# Fitting a minibinder to the strands and loops of a phage protein

The surface covered here belongs to a phage protein from Emmerichvirinae, possibly a single domain of it. Its strands display aromatic, aliphatic and polar side chains, and the neighbouring loops carry several aspartates. A helical minibinder of 94 residues lies across it, mainly using its third and fourth helices.

Target sequence: MKIKYVNYNYIPVDFHGICLIVPYKFKDGWVAMNDGGTVFAFINRPHSSLGYWLDDKPGFDTETIATVETDIPWCDTIVRVMK

Starting binder: NRYAGRLSNEDAEEIAKILANASKKLLKSVASLVREIQRLRRAGENPSGAIQKLGLVVAKAHDDGELSEKDARLLMRAIFDGDVQILAHALRLN

Modelled complex:
């Protein structure tokens, strides 16, 4: 069964068994959790520094998605939004 | 929420020390982006891009040898996991 949401702009992401809702503009992007448990979505594949996922490419775009608590090390959390 | 994103009073005091010893250039960049984040929040706009830019400023200051890893990580916690109000307060003390 496929649900098509009229007028909306979010898609579900399977984030290590947790369903997160991510803005559609990130559909070809990534989601990753920082050391403190805050999850961001990124248009470009981020790099990490000091326990935090960062994107310094021109035209970058990012958004705070959620705070999560998990046993998965932050450095292993990056996933594609759609796959 | 959970303790992982919370900063203690001791952490806030340490942030003030970090900023008191920071270069004028670093302070100017931090202050500018903190004001932008606060402005965006008051306007009901998404601050995530400004938060990211502030994180990049801290990472670069660490790469340039201006901030120790410990200090840079504490600033990152304030930026990404805490509330930039702590940074705003620390900036006023300087």
């Amino acid at each position: 069964m496929k649900i098509k949401y009229v007028n909306y702009n979010y898609i579900p992401v399977d984030f290590h068994g947790i369903c997160l809702i991510v803005p559609y503009k990130f559909k070809d992007g990534w989601v990753a959790m920082n050391d403190g448990g805050t999850v961001f979505a990124f248009i470009n594949r981020p790099h990490s520094s000091l326990g935090y996922w960062l994107d310094d490419k021109p035209g970058f775009d990012t958004e705070t998605i959620a705070t999560v608590e998990t046993d998965i090390p932050w450095c292993d959390t990056i996933v594609r939004v759609m796959k | 929420n959970r303790y992982a994103g919370r900063l203690s009073n001791e952490d806030a005091e340490e942030i003030a020390k970090i900023l008191a010893n920071a270069s004028k250039k670093l302070l100017k960049s931090v202050a500018s982006l903190v004001r932008e984040i606060q402005r965006l929040r008051r306007a009901g706009e998404n601050p995530s891009g400004a938060i990211q830019k502030l994180g990049l400023v801290v990472a670069k200051a660490h790469d340039d040898g201006e901030l120790s890893e410990k200090d840079a990580r504490l600033l990152m916690r304030a930026i990404f996991d805490g509330d930039v109000q702590i940074l705003a307060h620390a900036l006023r003390l300087n």

All structures and binding outcomes here are computed, not measured. Every replacement is made in the binder and compared with the reference, the best design up to that point.

## 1. N1S+S48N

Problem: If the binder carries N1S+S48N, is it predicted to bind more strongly?

Solution: No, predicted binding weakens. In helix 3, S48 hydrogen-bonds to the backbone and side chain of target T64. Asparagine bonds instead to target E63 and the T62 backbone, while N1S removes a faint touch on target T67. Losing T64 is the likelier cost, though neither replacement is tested alone.

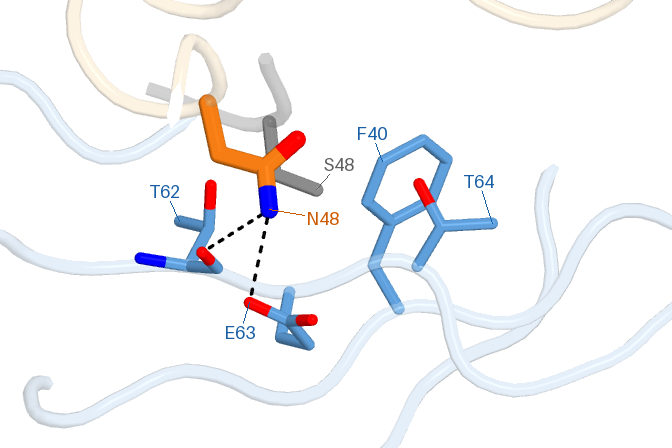
S48N beside target T62, E63 and T64, with the old side chain gray, the new one orange and target residues blue. Dashes in these pictures mark polar contacts in a single prediction; only those that persist from model to model count as bonds in the text.

## 2. S48T+R73G

Problem: Is S48T+R73G a neutral change for predicted binding?

Solution: No, it is detrimental. Threonine reaches target F40 and keeps a bond to T64, but not to its backbone. In helix 4, glycine gives up R73's salt bridge to target D35 and its hold on L50. Either loss could be responsible.

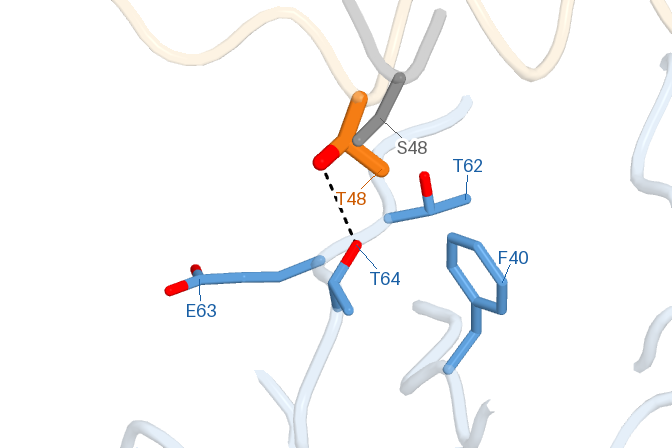
S48T near target F40, T62, E63 and T64.

## 3. S48D

Problem: How does S48D compare with the reference in predicted affinity?

Solution: It outperforms the reference and takes its place. Aspartate preserves the bonds to the backbone and side chain of target T64, and trades contact with T62 for F40. A short carboxylate is a good hydrogen-bond acceptor, which may suit this exposed stretch of strand.

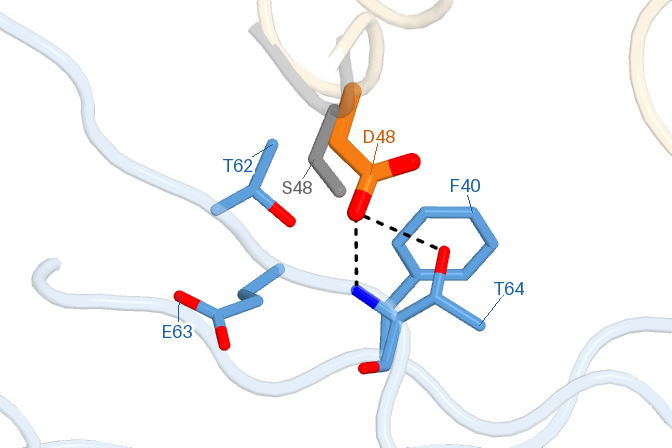
S48D with target F40, T62, E63 and T64.

## 4. Y3N

Problem: Could Y3N weaken the modelled interaction?

Solution: Unlikely; it should stay similar. Neither tyrosine nor asparagine makes lasting target contact from the binder's N-terminal loop, so the reference stands.

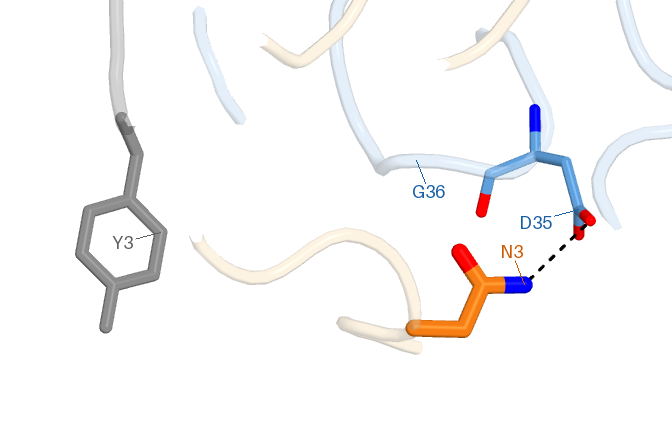
Y3N and target D35 and G36, with the old binder overlaid on the new pose.

## 5. D81K

Problem: Does D81K help, hurt or leave predicted binding alone?

Solution: It hurts. D81, in helix 4, rests against target G36 and Y52 and hydrogen-bonds to that tyrosine. Lysine only grazes them and the nearby D35. It cannot accept a hydrogen bond from the tyrosine hydroxyl, which probably matters more than bringing positive charge toward D35.

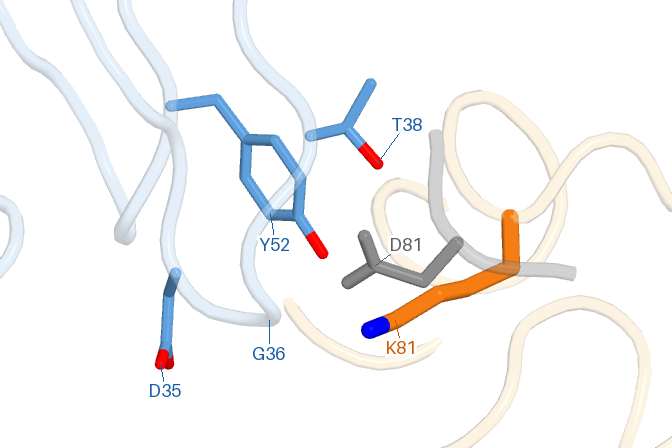
D81K among target D35, G36, T38 and Y52.

## 6. Q52E

Problem: Is the Q52E variant expected to bind worse?

Solution: Yes, worse. Like glutamine, glutamate in this helix 3 position lies against target L54, F60 and T62, and it bonds to the D55 backbone. With such similar contacts, the likely penalty is placing a negative charge on a greasy patch beside an acidic loop.

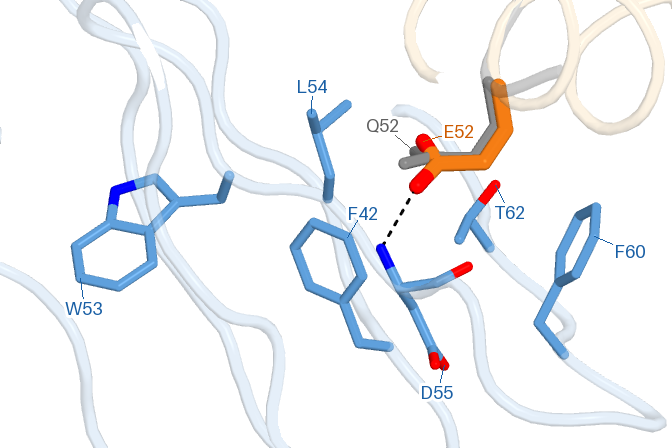
Q52E facing target L54, D55, F60 and T62.

## 7. R73E

Problem: Would R73E strengthen predicted binding?

Solution: No, it weakens it instead. Glutamate still leans on target L50 but cannot donate arginine's hydrogen bond to that residue's backbone. It also brings negative charge to an already acidic surface, which may add to the cost.

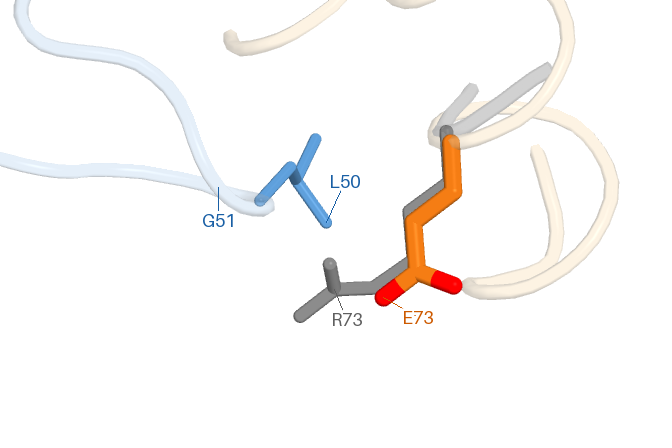
R73E next to target L50 and G51.

## 8. A59S+R73I

Problem: Is A59S+R73I neutral as far as predicted binding goes?

Solution: Yes, neutral, so the reference stays. Isoleucine keeps contact with target L50 without the backbone bond. In helix 3, serine turns alanine's glancing contacts into a hydrogen bond with target S49. The effects may cancel, or position 73 may simply tolerate a hydrophobic side chain better than an acidic one.

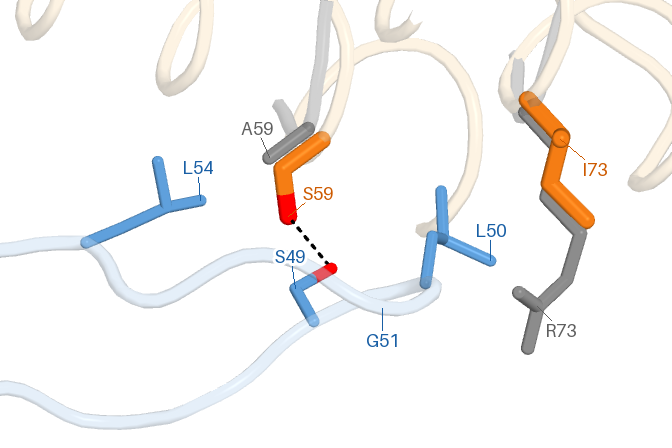
A59S and R73I by target S49, L50, G51 and L54.

## 9. L56V

Problem: How does the computed affinity of L56V measure up?

Solution: It beats the reference and is carried forward. From helix 3, leucine touches target L54, D55 and D56, whereas valine touches only D56. Lost contacts do not explain a gain, but a smaller side chain may let the helix settle more comfortably against this loop.

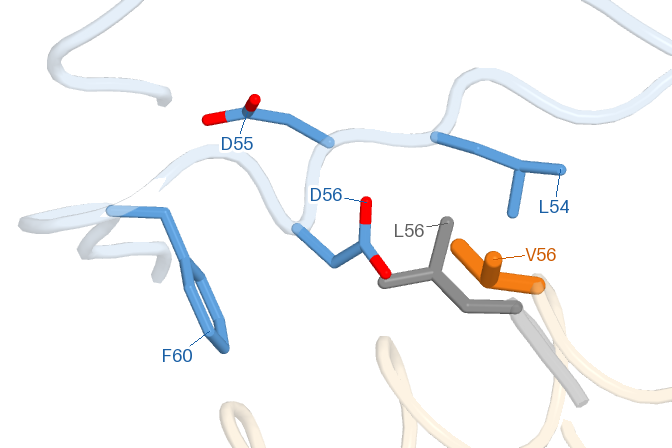
L56V alongside target L54, D55, D56 and F60.

## 10. Q52M+R77K

Problem: Might Q52M+R77K weaken the predicted interaction?

Solution: Unlikely; it should strengthen it, and the pair joins the reference. Methionine gives up glutamine's bonds to the backbone of target W53 and D55, keeps L54, F60 and T62, and also reaches F40 and F42. A flexible, nonpolar chain suits such an aromatic pocket. Binder position 77 merely brushes target Y52 before and after, so methionine is the plausible driver, though it is not isolated.

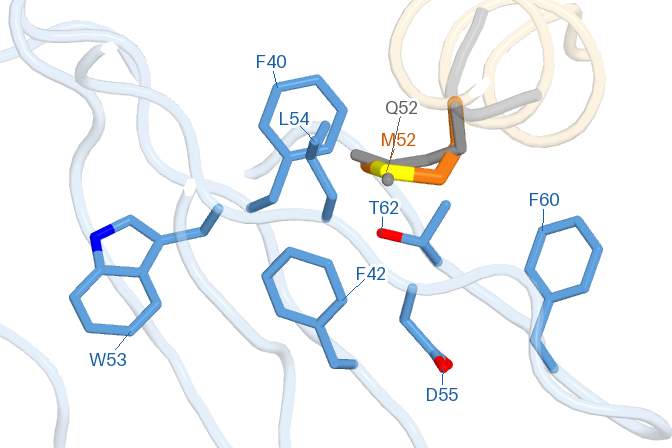
Q52M amid target F40, F42, L54, F60 and T62.

## 11. V56K

Problem: How does V56K rate for predicted binding: helpful, harmful or neutral?

Solution: Harmful, by a large margin. Lysine exchanges valine's contact with target D56 for L54 and bonds to the backbone of D55 and K57, forming no salt bridge. Binder M52 and K53 both lose target F60, suggesting that the long chain disturbs the neighbouring packing.

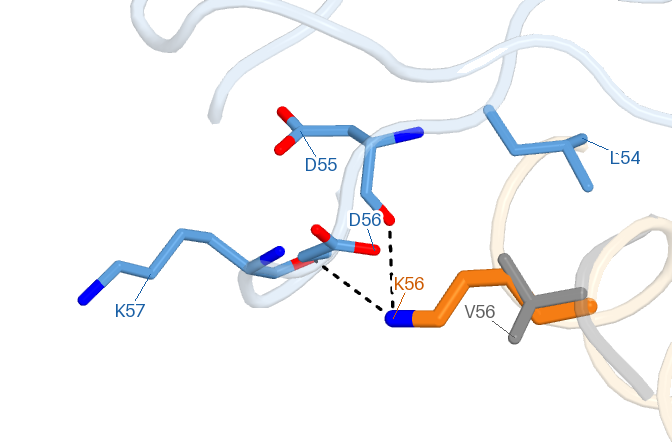
V56K against target L54, D55, D56 and K57.

## 12. V56F

Problem: Is V56F going to bind worse in the prediction?

Solution: Yes, worse. Phenylalanine keeps target D56 and adds H47 and L54, to no benefit. Leucine, lysine and phenylalanine all trail valine here, which points to limited room.

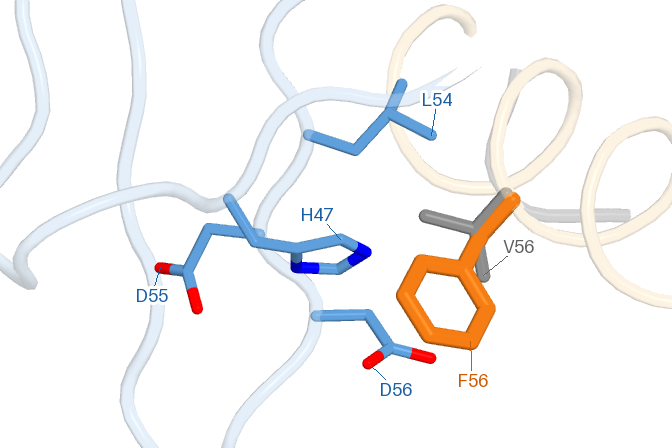
V56F near target H47, L54, D55 and D56.

## 13. R6T

Problem: If the binder carries R6T, does modelled binding get stronger?

Solution: No, it stays about the same, and R6 remains. Arginine reaches from the N-terminal loop to hydrogen-bond with the backbone of target G36. Threonine makes no stable contact, so that peripheral bond seems to be worth little.

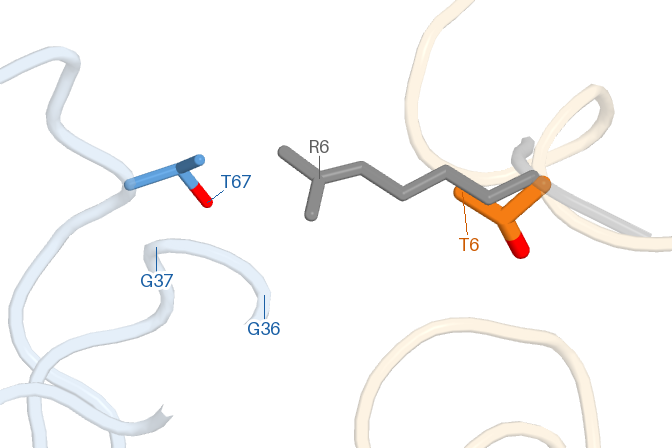
R6T with target G36, G37 and T67.

## 14. R6K+L93A

Problem: Is R6K+L93A expected to be neutral for binding?

Solution: Yes, neutral, and neither replacement is kept. Lysine also drops the bond to target G36, while binder position 93, in helix 5, has no persistent target contact as leucine or alanine.

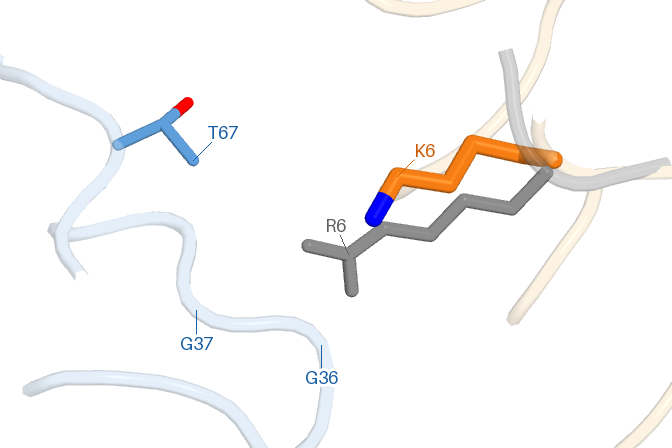
R6K beside target G36, G37 and T67.

## 15. M52Y

Problem: Where does M52Y stand against the reference in predicted affinity?

Solution: It falls far short. Tyrosine retains most of methionine's partners and bonds to the backbone of target D55, but loses F40. Binder D48 also parts from target T62. The rigid ring probably cannot follow the pocket's shape as methionine does.

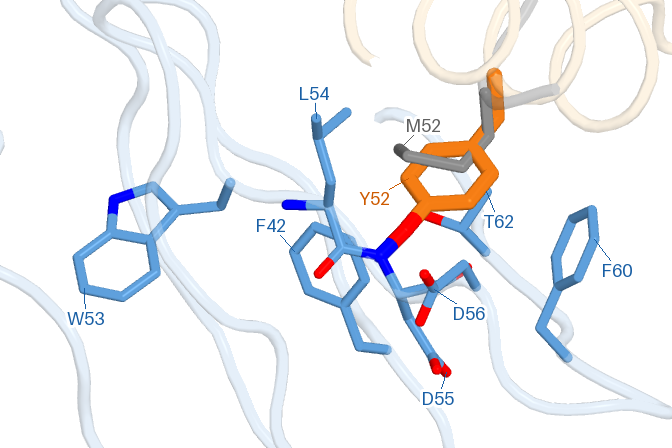
M52Y among target F42, L54, D55, F60 and T62.

## 16. D48I

Problem: Could D48I weaken computed binding?

Solution: Yes, it likely does. Isoleucine sits against target F40 and T62 but loses E63 and the hydrogen bonds to T64, while binder M52 slips off F40. Nonpolar contact appears to be a poor substitute for those bonds.

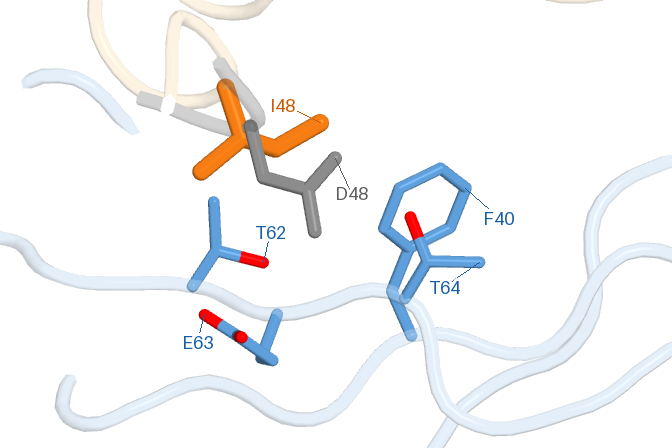
D48I by target F40, T62, E63 and T64.

## What this target wants

The best binder is design 10, carrying S48D+Q52M+L56V+R77K. It is predicted to bind far better than the starting design, with a confidently modelled interface.

Final binder: NRYAGRLSNEDAEEIAKILANASKKLLKSVASLVREIQRLRRAGENPDGAIMKLGVVVAKAHDDGELSEKDARLLMKAIFDGDVQILAHALRLN

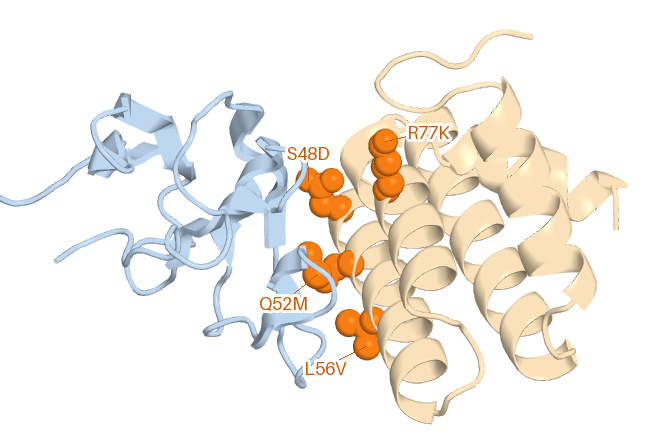
The final complex, with the target pale blue, the binder pale orange and side chains that differ from the start as orange spheres.

Along binder helix 3, the predictions favor a short hydrogen-bond acceptor at 48, best of all aspartate, engaging the backbone and side chain of target T64. Position 52 favors a flexible hydrophobe such as methionine among target F40, F42, L54 and F60. Position 56 favors compact valine against the target's acidic loop.

On helix 4, the predictions favor keeping D81, bonded to target T38 and Y52, and a residue at 73 that covers target L50: arginine, or isoleucine alongside A59S. Binder M76 and F80 also rest against target Y52, though neither is varied. Binder positions 3, 6 and 93 appear tolerant.

The predictions argue against isoleucine at 48, glutamate or tyrosine at 52, long or bulky side chains at 56, glutamate at 73 and lysine at 81. On this surface, fit appears to matter more than simply adding contacts.